A loop histidine, with a flat ring that can both pack and hydrogen bond, stands out in this site on 3-dehydroquinate dehydratase from Lactobacillaceae. The binder is a nanobody, and both chains are numbered sequentially rather than by an antibody scheme. All structures and binding effects here are computed, not measured.

Target: MTTKAVKLGRTELGVGRPKIAVPITGHTQEDIIAQAEKIYPEQPDIVEWRIDFFDDVTSKGLLKNAAVSLRTALKDIPILTTFRTKGEGGETLLSDQEYFDICRNILEFNQTDALDVELYHDTESVKSIVSEASEAGVVTIMSNHDFDKTPEQDDMVDRLVQMEKLGADVAKIAVMPHSTDDVLKLMSATNQAQNTLSTPVITMSMGDLGKVTRLSGEVFGSTVTFATVGAASAPGQIPLTNLRQELDDLKLN

Starting nanobody: QVQLQESGGGLVQAGGSLRLSCAASGISISFKEVAWYRQTPGKQRERIAIITTGGKINYVDSVKGRFTISRDDAKNTMYLQMNSLIPEDTAVYYCNLVLMFDSATLHFWGRGTQVTVSS

Backbone model:
């Protein structure tokens, strides 16, 4: 296997066991920093900043202030900055132009290690932002989410291949299972993608039924998994402390 | 699966009070964003009160000082205390819970409870 390792601050994607990402969702700068202060002692591998929660996300100055403050609070913990669009499960409805303006603002601030770029936008705009991220030394994680179903295996692999062809450093999909076969299909698609792509991949079968995919990524080829700080009791959600133990137990020798 | 169930709605005279409750099952509300929304006929659903994952509380101006959102994580229940009610508060009230799901967000909604404020 020849997966290209991707450096992300003090960590690497595509080597070793899955890296653990923890999200931050703040409506105000004060709330963003409060969440970061709770998360910092837990030392996740990655913090994902969900800026679609930020009320002032379209204000360049206020977004910059929040980005700088967050970088300071998290010190050297790698930051992935994500505007999740409403159509893919996010909080704020924006035009495509506004989406890309925000991505460019984030790149300009130079406070993030990675940027999420959604696959399904205007293709030339996606290519442009990926090129701009490369020039800024920012890792691109291209993403797509299907909350309704698990596509056919070939469709999932094709989406991941598309992301690599568009120049993404890392390719990500998350899908919703309705059967055990759907969960296995996601794992099979991931393994096939690992043998087809040279970029690392992040995949998830969502919900309680797909919980196994959150902890077994080293086996089937997913390089990042997501956790919460504190207690988790939602279907499919695993607390950071539990997930660390489970990844340790499942580590391949 | 995840269910949110509102209670405490009904008819009340202007100036009166109501306390809405929303019990969650199949999911813990701990460390999650909880909110109350309301919707009047012909208008979009409006978020009127929120407790963020950072613990910050916000209200829209029209209810500030009259409504109080709270939560009891041990009982897996969120509340909306509504005081000094006016006829403009007449609406269907919905509780909302936000689950972070990988890099995406899921919203869970209750069925809604009618609040009617008579003059």
């Amino acid at each position: 296997m020849t997966t290209k390792a991707v450096k992300l601050g003090r960590t690497e994607l595509g080597v070793g066991r899955p890296k653990i990402a923890v999200p931050i969702t703040g409506h105000t700068q004060e709330d963003i920093i409060a969440q970061a202060e709770k998360i910092y002692p837990e030392q996740p591998d990655i913090v994902e900043w969900r800026i679609d929660f930020f009320d002032d996300v379209t204000s360049k100055g206020l977004l910059k202030n929040a980005a700088v403050s967050l970088r300071t609070a998290l010190k050297d913990i790698p930051i992935l900055t994500t505007f999740r669009t409403k159509g893919e499960g996010g909080e704020t409805l924006l035009s495509d132009q506004e989406y890309f303006d925000i991505c460019r603002n984030i790149l300009e601030f130079n406070q993030t290690d990675a940027l999420d770029v959604e696959l399904y936008h205007d293709t030339e705009s996606v290519k442009s932002i990926v090129s701009e991220a490369s020039e800024a030394g920012v890792v691109t994680i291209m993403s797509n989410h299907d909350f309704d179903k698990t596509p056919e295996q070939d469709d999932m692999v094709d989406r991941l291949v598309q992301m690599e062809k568009l120049g993404a450093d890392v390719a990500k999909i998350a899908v919703m299972p309705h059967s055990t076969d759907d969960v296995l299909k996601l794992m099979s698609a991931t393994n096939q993608a690992q043998n087809t792509l040279s970029t690392p991949v992040i995949t998830m079968s969502m919900g309680d039924l797909g919980k196994v995919t959150r902890l077994s990524g080293e086996v089937f080829g997913s390089t990042v998994t997501f956790a919460t700080v504190g207690a988790a009791s939602a279907p499919g959600q695993i607390p950071l402390t539990n997930l660390r133990q489970e990844l340790d137990d499942l580590k391949l020798n | 699966q995840v269910q949110l169930q509102e209670s405490g709605g009904g008819l009340v005279q202007a100036g009166g009070s109501l306390r809405l409750s929303c019990a969650a099952s199949g999911i813990s509300i701990s460390f999650k964003e909880v909110a109350w929304y309301r919707q009047t006929p012909g208008k979009q659903r409006e978020r009127i009160a929120i407790i963020t994952t950072g613990g910050k509380i916000n209200y829209v101006d029209s209810v500030k000082g009259r409504f109080t959102i709270s939560r009891d994580d041990a009982k897996n229940t969120m509340y909306l205390q509504m005081n000094s009610l006016i006829p403009e508060d007449t609406a269907v009230y919905y509780c909302n819970l936000v689950l972070m799901f990988d890099s995406a967000t899921l919203h869970f909604w209750g069925r809604g409870t009618q609040v009617t404020v008579s003059s």

At the start, the nanobody's Glu33 and Ile50 meet that histidine, His27. CDR2 lies against the target's Glu30 and Asp31, while CDR3 reaches Pro23, Arg50, Phe53 and Arg214. All mutations are in the nanobody.

Once trial 1 puts Ser28Lys/Met100Pro/Phe101Leu/His107Gln in the sequence, predicted affinity is lower. No reliable pose emerges. Met100 normally packs against the target's Pro23, Thr25, Arg50 and Phe53, and its backbone hydrogen bonds to Gln237. Proline is shorter and lacks a backbone NH, making it a plausible cause, though not an isolated one.

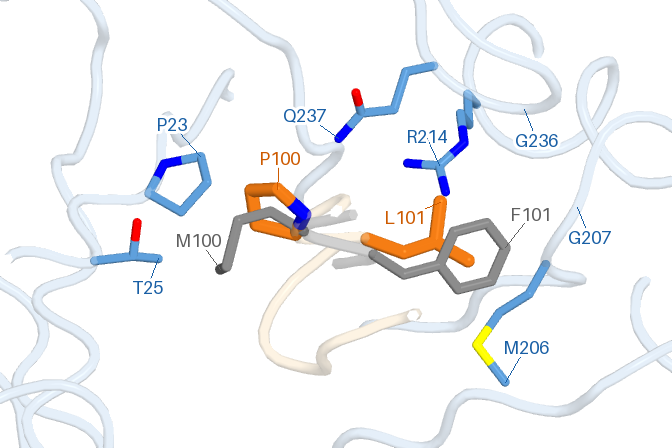
Met100Pro/Phe101Leu near the target's Pro23, Thr25, Met206 and Gln237, with old side chains gray, new ones orange and target residues blue. Only one of the repeated predictions is pictured each time, with dashes for its possible hydrogen bonds; only those that persist from model to model count as bonds in the text.

Trial 2 tests Ser28Ile/Glu33Thr/Leu99Phe, and the computed verdict is an impaired binder. Its placement is uncertain. Threonine may be too short to keep Glu33's hydrogen bond to the target's His27, or phenylalanine too bulky where Leu99 meets the target's Ala234.

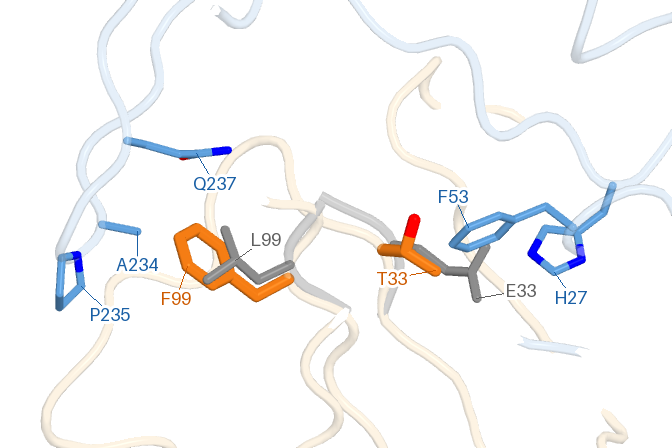
Glu33Thr/Leu99Phe with the target's His27, Phe53 and Ala234.

With Met100Leu in trial 3, the nanobody is predicted to grip about the same. Leucine keeps the target's Pro23, Thr25 and Gln237 but loses Arg50 and Phe53, so methionine's extra reach seems dispensable. The starting design remains the running best.

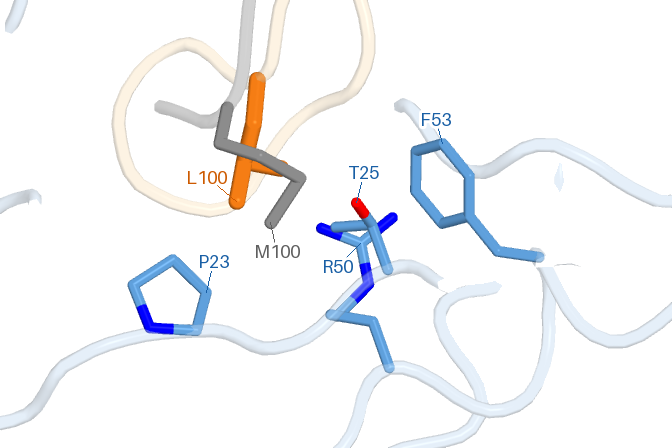
Met100Leu beside the target's Pro23, Thr25, Arg50 and Phe53.

Once trial 4 introduces Thr105Ala, modelled affinity is higher. Alanine still packs against the target's Phe53 and Glu91, but hydrogen bonds to Arg50 and the Gly89 backbone disappear. Nearby, Asp102 gains a bond to the target's Gly207 backbone, and Phe101 trades Met206 for Gly236 and Gln237. The smaller side chain may let CDR3 settle better. This becomes the running best.

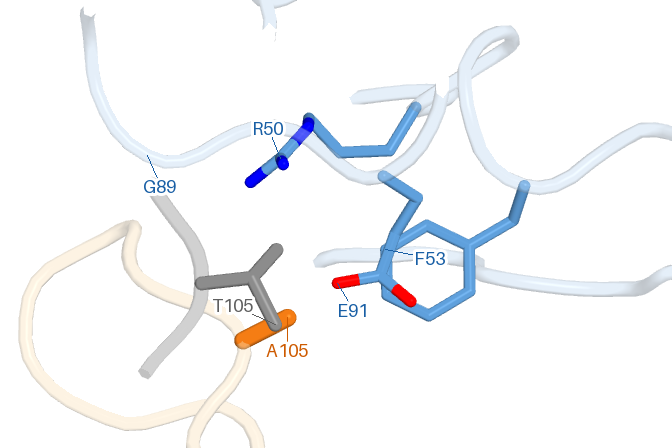
Thr105Ala among the target's Arg50, Phe53, Gly89 and Glu91.

For Glu33Leu/Lys56Tyr/Met100Tyr, trial 5, the prediction is a poorer binder. No dependable pose is found. Leucine cannot hydrogen bond to the target's His27, tyrosine cannot reproduce Lys56's salt bridge to the target's Glu30, and a ring may crowd position 100. Any of these could contribute.

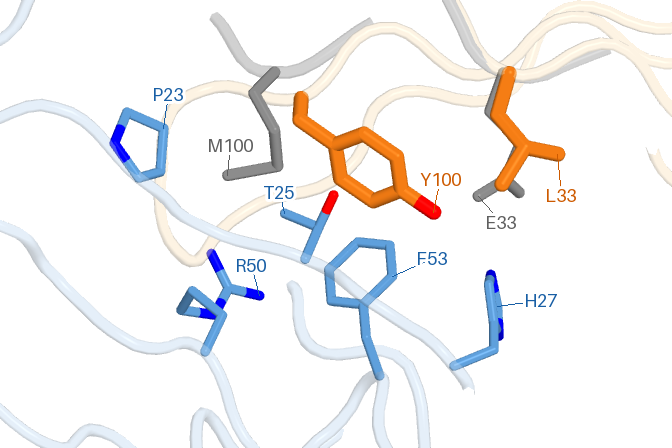
Glu33Leu/Met100Tyr laid onto the earlier pose, near the target's Pro23, His27 and Phe53.

With Glu33Gln/Thr52Asp/Ala104Ser in trial 6, the predicted grip is far worse. The pose is unresolved. Thr52 hydrogen bonds to the target's Asp31, so aspartate would likely bring repulsion. The variant also neutralizes position 33 and adds a hydroxyl where Ala104 rests on the target's Phe147.

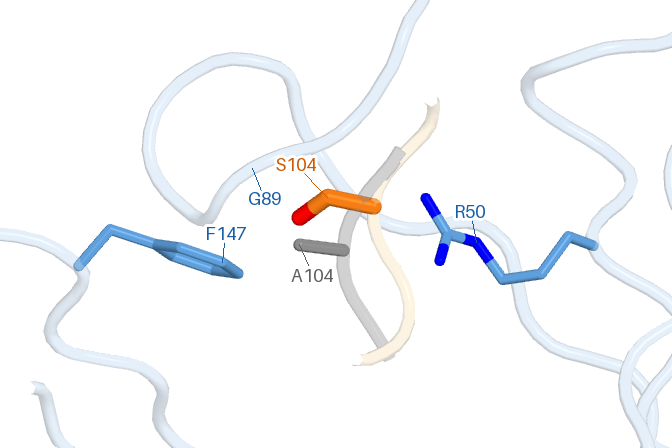
Ala104Ser near the target's Arg50, Gly89 and Phe147.

Once trial 7 adds Thr53Asn/Met100Leu/Phe101Leu/Ser103Gly, expected affinity rises. Leu100 packs against the target's Pro23 and Phe53, Leu101 retains only Gln237, and Gly103 preserves the backbone bond to Arg50. Asn53 gives up a backbone bond to the target's Lys38 and only grazes the surface. These sparser contacts do not explain the gain. Met100Leu was neutral in the starting design, but no mutation is isolated here, and all four enter the running best.

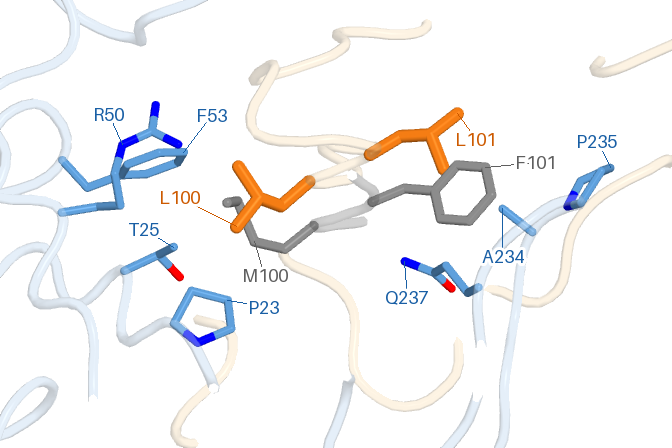
Met100Leu/Phe101Leu with the target's Pro23, Phe53 and Gln237.

Trial 8, Gly54Asp/Leu100Pro/Gly103Ser, is modelled as a severely impaired binder. It has no trustworthy pose. Gly54 bonds through its backbone to the target's Asp31, an unwelcoming neighbor for another acid, and proline again threatens the bond from position 100 to the target's Gln237. Serine is less suspect, since earlier designs accommodate it.

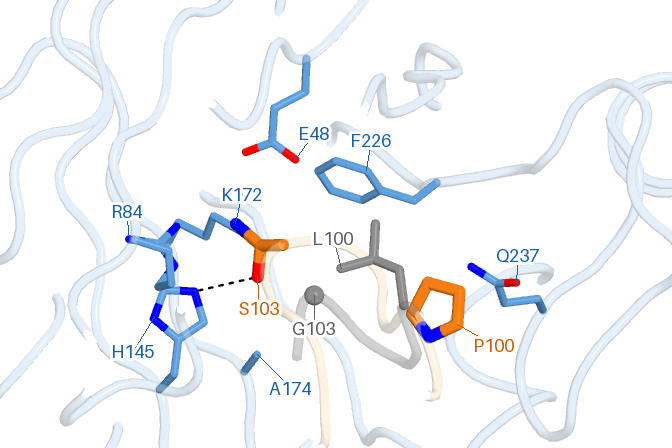
Leu100Pro/Gly103Ser near the target's Glu48, Arg84, Lys172 and Gln237.

With Val98Ile/Leu100Ile/Asp102Pro/Gly103Ile in trial 9, the computed grip is much weaker. The pose shifts. Position 102 loses its salt bridge to the target's Arg214 and its bond to Gly207, packing on Phe226 instead. Ile103 swaps the Arg50 bond for contact with the target's Met204, Met206 and Phe226. Ile100 keeps its backbone bond, and Ile98 makes no lasting contact. The new hydrophobic packing apparently cannot replace the polar anchors.

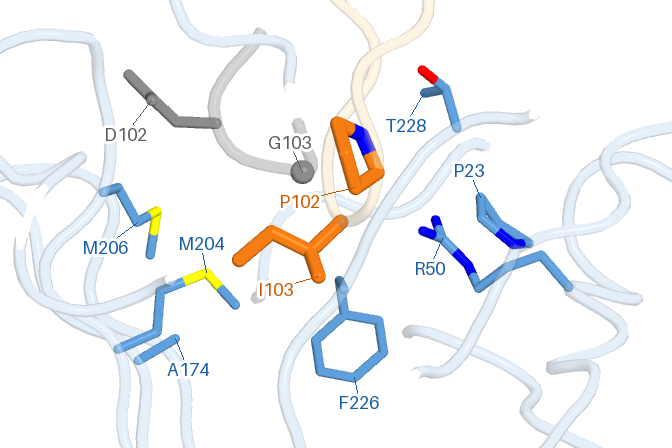
Asp102Pro/Gly103Ile, with the old binder laid onto the new pose, near the target's Arg50, Met204, Met206 and Phe226.

Once trial 10 brings in Leu100Ser, predicted affinity falls sharply. The nanobody no longer finds a convincing pose. Serine could still offer a backbone bond, so the likely cause is lost hydrophobic packing against the target's Pro23 and Phe53.

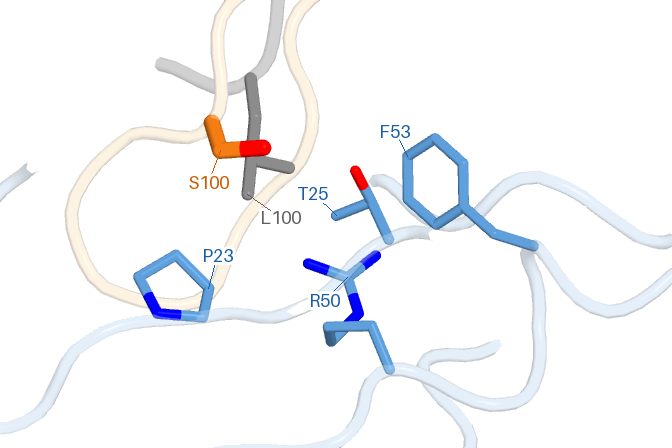
Leu100Ser beside the target's Pro23, Thr25, Arg50 and Phe53.

The computed verdict on Leu99Lys, trial 11, is a weaker binder. Leucine packs against the target's Ala234, whereas lysine finds no stable partner. Phe31 picks up contact with the target's Ala231, but that seems not to offset the lost nonpolar contact.

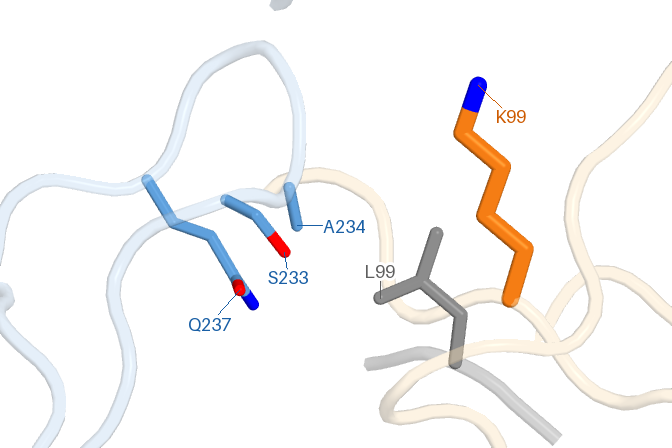
Leu99Lys near the target's Ser233, Ala234 and Gln237.

With Ile27Met/Asn53His/Gly54Ala/Asp102Gln in trial 12, the nanobody is expected to hold far less well. Its position is uncertain. Glutamine removes the charge that pairs with the target's Arg214, and alanine adds bulk near the target's Asp31. Ile27 and Asn53 have only faint contacts to lose, but the effects cannot be separated.

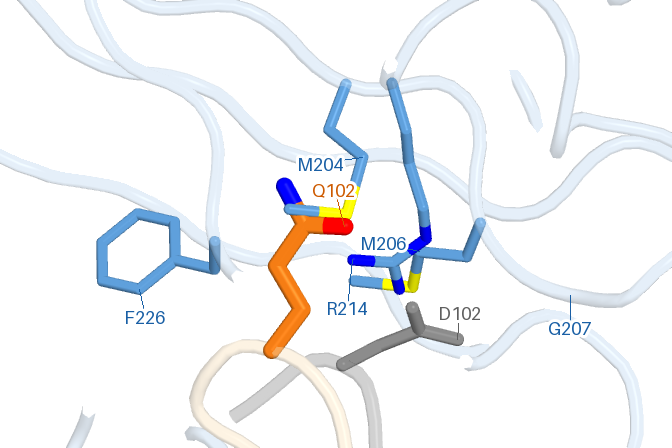
Asp102Gln laid onto the earlier pose, near the target's Met206, Gly207 and Arg214.

Once Gly103Pro is in place for trial 13, modelled affinity is far lower. No credible pose remains. Glycine and serine both allow a backbone bond to the target's Arg50, and proline's ring probably distorts or crowds this stretch of CDR3.

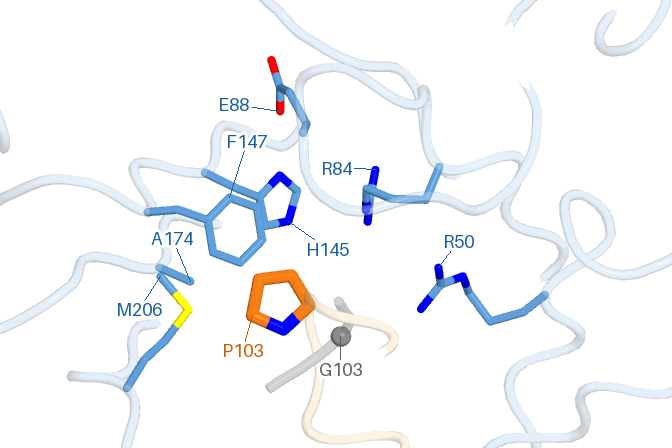
Gly103Pro among the target's Arg50, Arg84, His145 and Phe147.

Trial 14 tests Gly26Met/Phe31Ser/Val34Met, and the prediction is an improved binder. None of these CDR1 positions holds a steady contact before or after, although Asn53 gains a hydrogen bond to the target's Thr25. The effect may be indirect, through loop shape, and no one mutation can be credited. All three are kept.

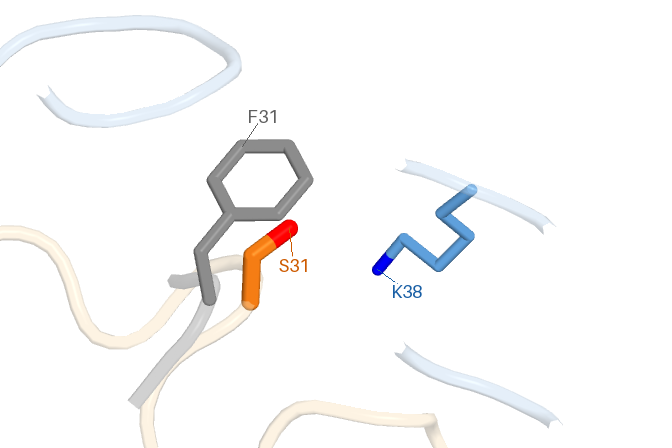
Phe31Ser with the target's Lys38.

This design is the overall best, with a confidently modelled interface and far better predicted binding than the start. It combines the mutations of trials 4, 7 and 14.

Final nanobody: QVQLQESGGGLVQAGGSLRLSCAASMISISSKEMAWYRQTPGKQRERIAIITNGGKINYVDSVKGRFTISRDDAKNTMYLQMNSLIPEDTAVYYCNLVLLLDGAALHFWGRGTQVTVSS

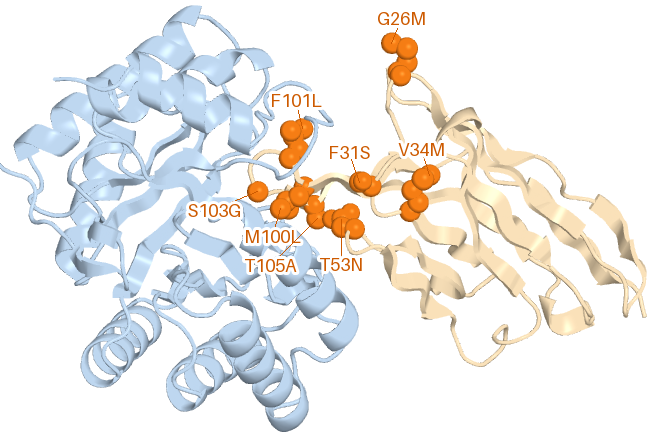
The final complex, with the target pale blue, the nanobody pale orange and side chains that differ from the start as orange spheres.

The predictions favor a CDR3 with leucine or methionine at 100, against the target's Pro23 and Phe53, and leucine rather than lysine at 99. They favor small residues further along: glycine at 103 by the target's Arg50, alanine at 104 by Phe147 and alanine at 105 by Phe53 and Glu91. Asp102 supplies the charge opposite the target's Arg214.

Outside CDR3, the favored design keeps Glu33 on the target's His27, Thr52 and Gly54 on Asp31, and Lys56 on Glu30. These four and Asp102 are changed only in combinations, so their individual importance is less certain. The clearest things to avoid are serine at 100 and proline at 103. Proline at 100, loss of the charge at 102 and acids facing the target's Asp31 also appear only in variants predicted to bind worse.